# Reviewing a minibinder against a Eubacteriales minor capsid protein

The target is a minor capsid protein from Eubacteriales, possibly a single domain of it: MMDILTLCNLIGDITKTKIYPIEFPDIEEQTLSKLELTTAMLEEGGLFDFTMEIGTKASNPKDAERLSIDIINKLHRKTDIEYEGYQIVLITADRPYPEHKEILEDGKHFYTCKFRTLACIM

The starting design is a 90-residue minibinder: HGLTDEERREQVRRLRRLLKRLIRVLKAYLGENFDLSFIELPPGASADEFDYDAVERRVEEIMRDHPDRFSPQRIEIVRRILEAIRIVLQ

A model of the two together, with the target as the first chain:
Amino acid sequence: MMDILTLCNLIGDITKTKIYPIEFPDIEEQTLSKLELTTAMLEEGGLFDFTMEIGTKASNPKDAERLSIDIINKLHRKTDIEYEGYQIVLITADRPYPEHKEILEDGKHFYTCKFRTLACIM
Amino acid sequence: HGLTDEERREQVRRLRRLLKRLIRVLKAYLGENFDLSFIELPPGASADEFDYDAVERRVEEIMRDHPDRFSPQRIEIVRRILEAIRIVLQ
Repeated sequence: MMDILTLCNLIGDITKTKIYPIEFPDIEEQTLSKLELTTAMLEEGGLFDFTMEIGTKASNPKDAERLSIDIINKLHRKTDIEYEGYQIVLITADRPYPEHKEILEDGKHFYTCKFRTLACIM
Repeated sequence: HGLTDEERREQVRRLRRLLKRLIRVLKAYLGENFDLSFIELPPGASADEFDYDAVERRVEEIMRDHPDRFSPQRIEIVRRILEAIRIVLQ
């Protein structure tokens, strides 16, 4: 199974966005993104089938929405990516548009998008 | 307009990696000795010589003919690999 740091680095490279593992860091930035795994299954044939959720928060809601749409556009239907001994077979977005979840305690607007990912060890 | 020679070579490399993945997964489900030679791309062939529709149709037929080997989850895995192949061929 690909570890979350490796996954965050890969997704960050593809999207040209700094993606933090699991939790938003406590740093002063207007826009921050994180990645969590919500489901994962080990399949026969050396496959991993997992769902990633990428959350973006921003002071300006349009900035969080725009970055989330950009992330969806860059990840949706990505195929055959080789990274650090892994092959990403296919990434698909669950929806074409991010979901506004809430306004967080720091006043930032929080949007999420989900991706199904099929990957394997090379 | 058309792909450069380098882009064509990269497309073939990507196609071959995905076909190898498809074969490995199908053998894991069906058994190592199951004949999957129809999936292979001949040496030297270009990506546009790969008959995706014929391969997809044959794979779907195999899954239908072996319901004891193909749960809904396994079918979905195979179809997602086929989708990746389709994307590479576009």

The target site consists of strands and neighboring loops. Its hydrophobic residues include Leu47, Val89, Leu90 and Leu118, accompanied by acidic Glu44, Asp49, Asp80 and Glu82 and basic Arg77 and Arg116. The binder meets it mainly with helices 1 and 3.

All structures and binding outcomes here come from computation, not experiment. Each round mutates the baseline, the best design so far.

## Round 1: R17K

Binder Arg17, in helix 1, forms salt bridges with target Asp80 and Glu82. With lysine, the predicted effect is negative, and arginine stays. Lys17 bridges only to Glu82, and binder Arg21 loses its hydrogen bond to target Gln87. Arginine's broader charged group probably spans the two acids better.

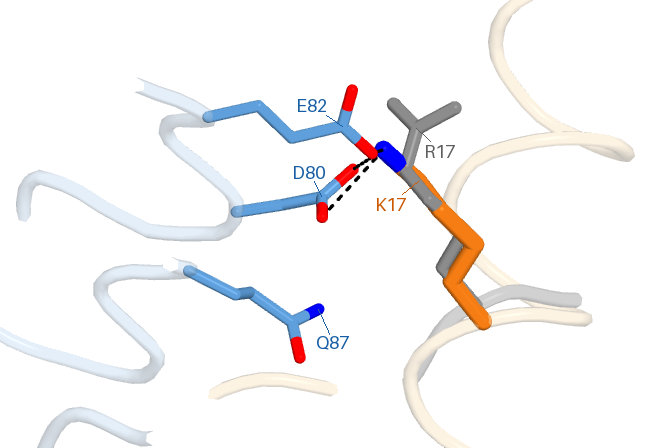
R17K is shown with the old side chain in gray, the new one in orange, and target Asp80, Glu82 and Gln87 in blue. Throughout, dashed lines are the polar contacts of just the one model drawn; the discussion ignores those that don't recur across predictions.

## Round 2: A28S+E76D

Binder Ala28, in helix 1, grazes target Glu44 and Gly45, while Glu76, in helix 3, pairs with target Arg116 near Asp49. The double mutant scores above the baseline and replaces it. Ser28 only brushes Gly45, and Asp76 keeps both the salt bridge and the acidic neighbor. The contacts do not explain the gain, and neither mutation can be credited alone.

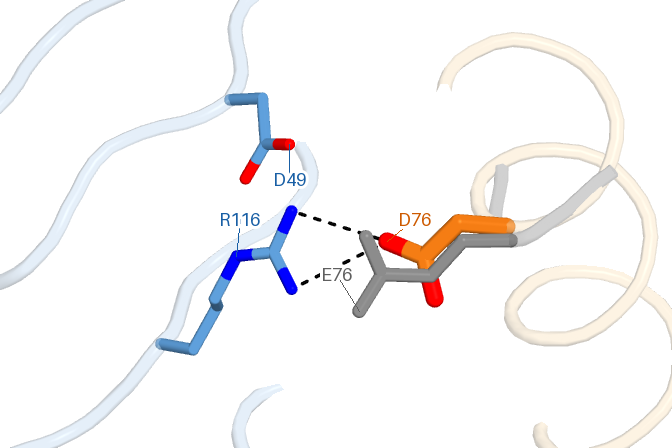
E76D is shown with target Asp49 and Arg116.

## Round 3: V25K

Binder Val25, in helix 1, rests against target Leu47. Lysine scores far below the baseline and is dropped. No reliable bound arrangement emerges, so the cause is uncertain, but burying a charge at a hydrophobic contact is plausibly costly.

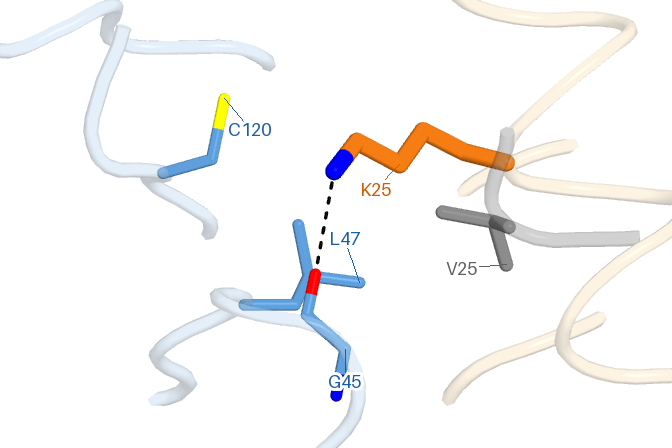
V25K is shown with target Gly45, Leu47 and Cys120.

## Round 4: D48S

Asp48 lies in a binder loop without persistent target contact. The predicted effect of serine is neutral, and the baseline stands. Ser48 also finds no lasting partner, which likely explains the indifference.

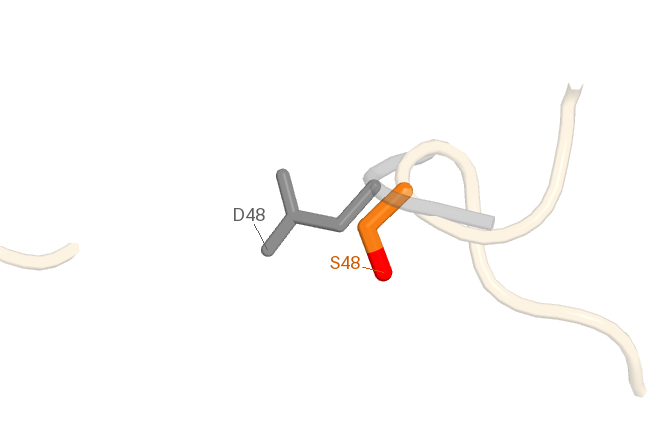
D48S is shown with no target residue close enough to draw.

## Round 5: R80K

Binder Arg80, in helix 3, bridges to target Asp49 and lies against Leu90, Leu118 and the like-charged Arg116. Lysine is predicted to weaken binding and is not kept. It retains the bridge and the leucine contacts but no longer packs against Arg116, which also loses its salt bridge to binder Asp76. Arginine's shape may help organize this cluster.

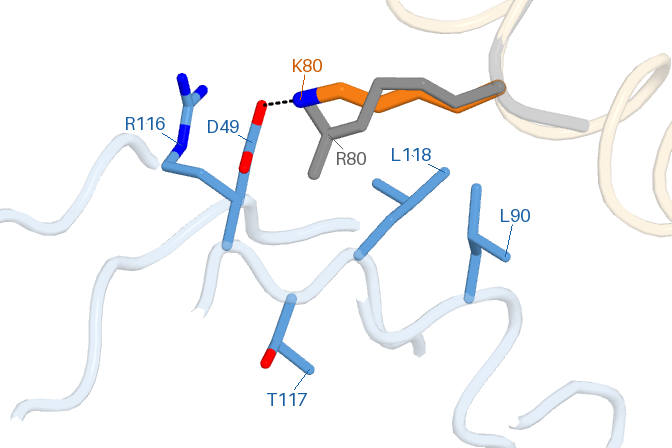
R80K is shown with target Asp49, Leu90, Arg116 and Leu118.

## Round 6: R14A+I77T

Binder Arg14, in helix 1, pairs with target Asp80 and hydrogen-bonds to the Thr79 backbone. Binder Ile77, in helix 3, touches target Leu118. Together the mutations are predicted to destabilize the complex, so both are discarded. Ala14 still touches Asp80 but loses both polar links, and Thr77 only skims target Leu47 and Leu118. Either loss could be responsible.

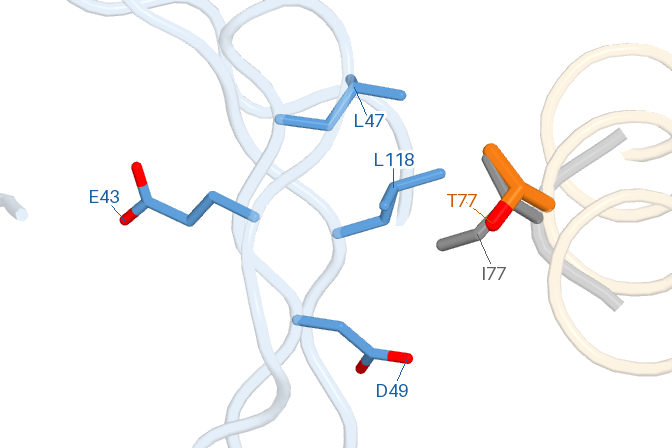
I77T is shown with target Glu43, Leu47, Asp49 and Leu118.

## Round 7: Q90E

The binder's C-terminal Gln90 hydrogen-bonds to target Arg77. Glutamate is predicted to strengthen binding and joins the baseline. The contact becomes a salt bridge, and binder Arg17 gains packing against target Asp80. The likely benefit is a complementary charge with almost no change in shape.

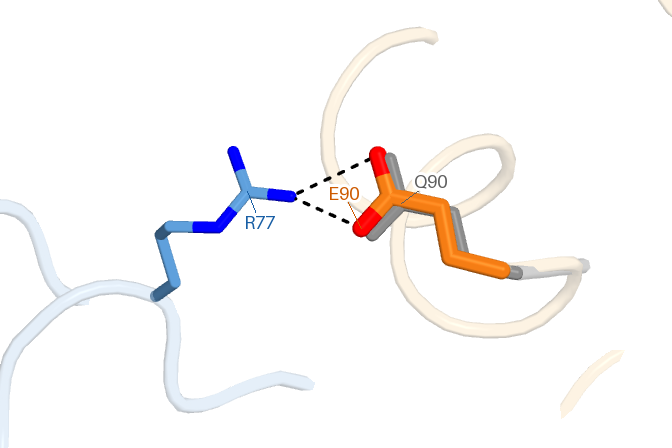
Q90E is shown with target Arg77.

## Round 8: L18F+R74L

Binder Leu18, in helix 1, touches target Asp80, and Arg74, in helix 3, pairs with target Glu44. The predicted effect is strongly negative, leaving the baseline unchanged. Phe18 reaches target Val89, but binder Arg14 loses its backbone hydrogen bond and Arg17 its packing. Leu74 touches Glu44 without pairing with its charge. Crowding and the lost salt bridge may both contribute.

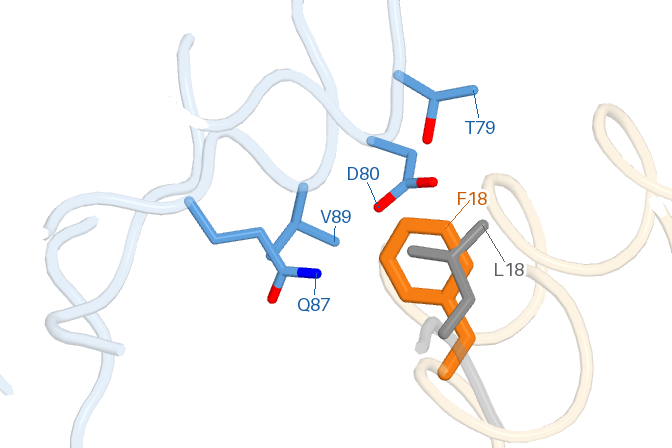
L18F is shown with target Thr79, Asp80, Gln87 and Val89.

## Round 9: I77M

In the current baseline, binder Ile77 sits against target Leu42 and Leu47. Methionine scores about level and is not adopted. It keeps Leu47 and exchanges Leu42 for target Asp49, apparently an even trade.

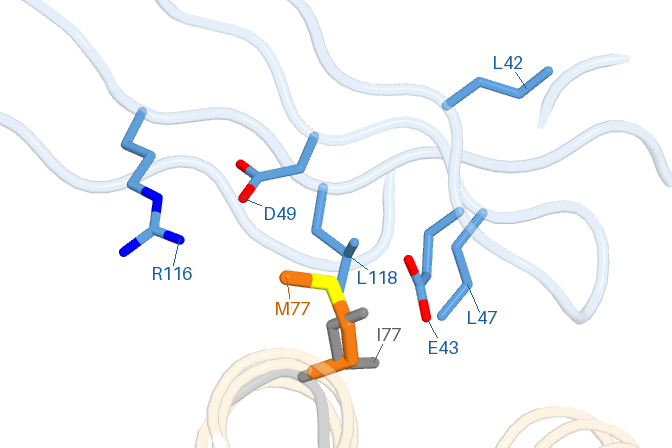
I77M is shown with target Leu42, Leu47, Asp49 and Leu118.

## Round 10: V25M+R86D

Binder Val25 contacts target Leu47, whereas Arg86, in helix 3, has no consistent target partner. This combination scores below the baseline and is set aside. Met25 still meets Leu47, Asp86 remains unengaged, and binder Arg17 loses packing against target Asp80. Either the added bulk or the charge reversal could account for the result.

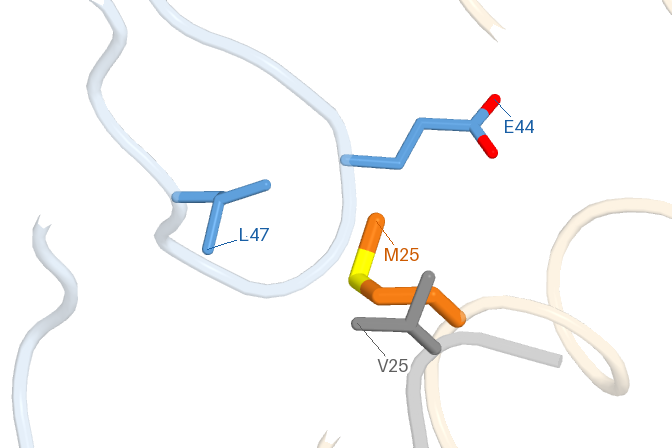
V25M is shown with target Glu44 and Leu47.

## Round 11: I77E

Glutamate replaces binder Ile77 at its contact with target Leu42 and Leu47. The predicted effect is positive, and the mutation is carried forward. Glu77 lies against target Leu47, Asp49 and Leu118. Binder Arg21 gains a hydrogen bond to the target Ile121 backbone, and binder Tyr29 settles against target Glu44 and Gly45.

Charge alone would argue against an acid beside Asp49. Since methionine also reaches Leu47 and Asp49 without benefit, the gain may come from the added Leu118 contact or the closer fit of helix 1.

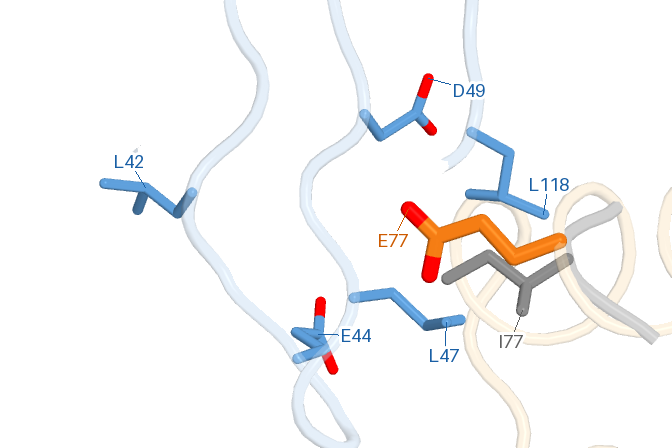
I77E is shown with target Leu42, Glu44, Leu47, Asp49 and Leu118.

## Round 12: R80K

Lysine is tried with Glu77 now present, while binder Arg80 still engages target Asp49, Leu90, Arg116 and Leu118. The mutation is again predicted to weaken binding and is dropped. This time both the Asp49 bridge and the Leu118 contact disappear, further suggesting that positive charge alone is insufficient.

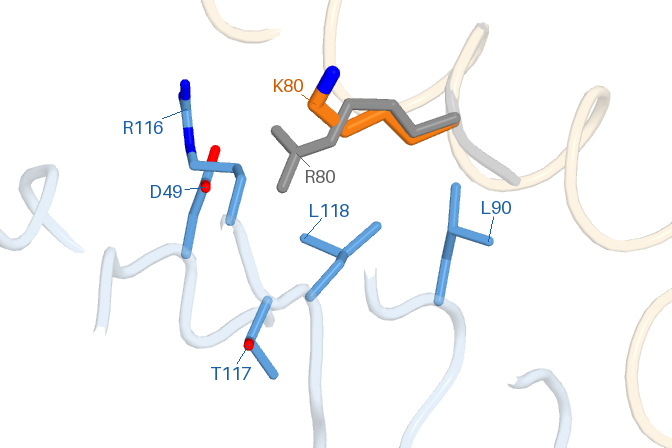
R80K is shown among target Asp49, Leu90, Arg116 and Leu118.

## Round 13: R21I

Binder Arg21, in helix 1, touches target Cys120 and hydrogen-bonds to Gln87 and the Ile121 backbone. Isoleucine is predicted to destabilize the complex greatly, so arginine remains. Ile21 contacts target Gln87, Val89 and Cys120, but its side chain cannot form hydrogen bonds. Binder Arg24 takes over the Ile121 bond, apparently without making up for Arg21's reach and polarity.

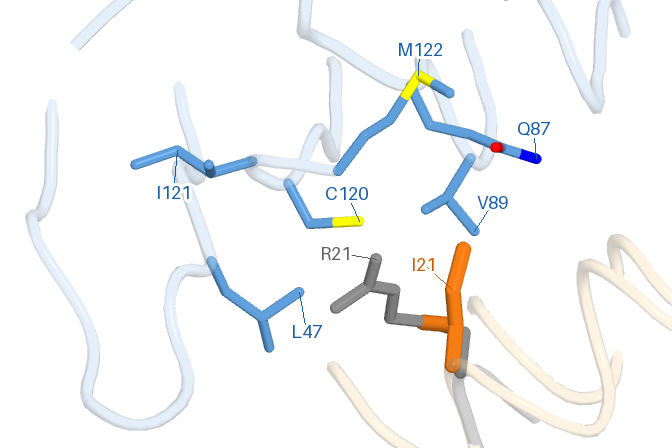
R21I is shown with target Gln87, Val89, Cys120 and Ile121.

## Round 14: R80E

This mutation reverses the charge of binder Arg80, which sits by target Asp49 and Arg116. The design scores below the baseline and is not retained. Glu80 pairs with Arg116 but gives up Asp49 and target Leu118. The new salt bridge seems a poor substitute for arginine's combined pairing and packing.

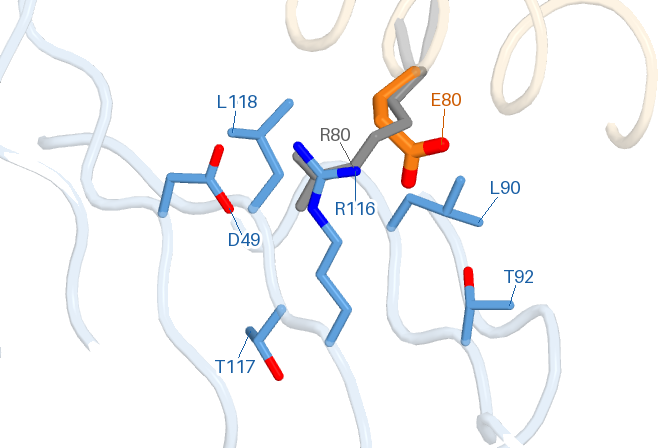
R80E is shown with target Asp49, Leu90, Arg116 and Leu118.

## Round 15: L18W

Binder Leu18, resting against target Asp80, becomes tryptophan. This is predicted to weaken binding sharply, and leucine is kept. Trp18 hydrogen-bonds to Asp80 and reaches target Gln87 and Val89, yet binder Arg14 and Arg17 lose the same contacts as in round 8. A large ring here probably makes its own contacts at its neighbors' expense.

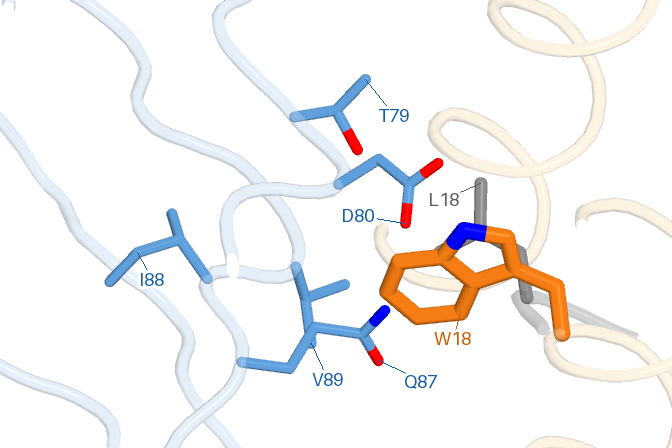
L18W is shown with target Thr79, Asp80, Gln87 and Val89.

## Round 16: I87M+E90P

Binder Ile87, in helix 3, lies against target Arg77 and Thr79, and binder Glu90 pairs with that same arginine. The double mutant scores far below the baseline and is discarded. Met87 keeps both partners, but Pro90 disengages, and binder Arg80 trades target Asp49 and Leu118 for hydrogen bonds to Thr92 and the Arg116 backbone. The lost terminal salt bridge is a plausible contributor, though the mutations are not separated.

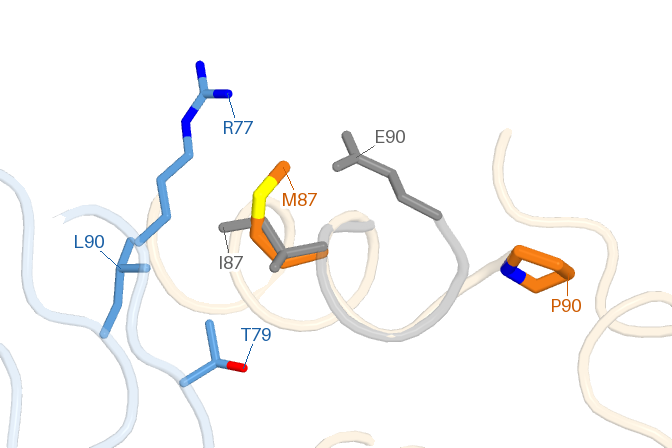
I87M+E90P is shown with target Arg77, Thr79 and Leu90.

## Round 17: R74A

Binder Arg74 both leans against target Glu44 and pairs with its charge. Alanine has a strongly negative predicted effect, and the baseline holds. Ala74 makes no lasting contact, and several contacts gained in round 11 vanish, including binder Arg21's bond to target Ile121. Arg74 may therefore help position the wider interface.

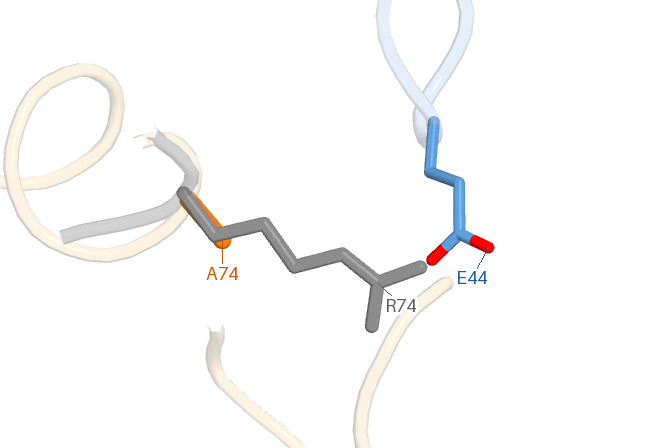
R74A is shown with target Glu44.

## The resulting design: A28S+E76D+I77E+Q90E

The best design, reached in round 11, scores far above the start and has a confidently predicted interface: HGLTDEERREQVRRLRRLLKRLIRVLKSYLGENFDLSFIELPPGASADEFDYDAVERRVEEIMRDHPDRFSPQRIDEVRRILEAIRIVLE

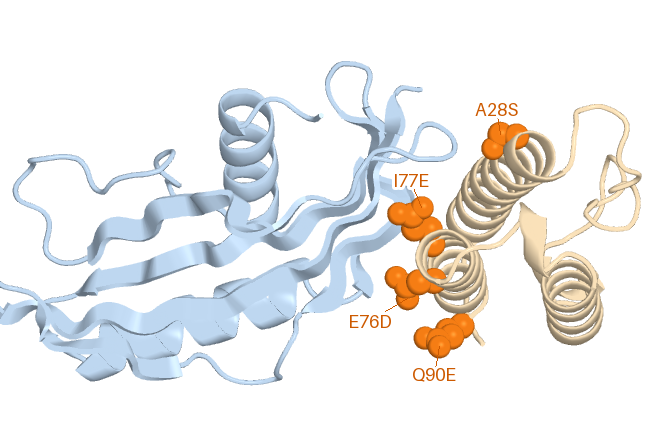
The whole complex shows the target in pale blue and the binder in pale orange, with side chains that differ from the start as orange spheres.

## What this target wants from a binder

On binder helix 1, the predictions favor arginine at 17 for target Asp80 and Glu82, and at 21 for target Gln87 and the Ile121 backbone. Binder Arg14 also appears useful, although it is only mutated in a pair. Modest aliphatic side chains suit positions 18 and 25.

On binder helix 3, they favor arginine at 74 for target Glu44, and at 80 for target Asp49 and the nearby leucines. Glutamate is preferred at binder position 77 despite its acidic neighbor, and at 90 opposite target Arg77. Binder Ser28 and Asp76 are supported only together, and Ile87 supplies packing that is not tested alone.

The predictions argue against aromatic bulk at binder position 18, lysine at 25, and replacing the interface arginines, even with lysine at 17 or 80. They favor new contacts that leave this polar network intact.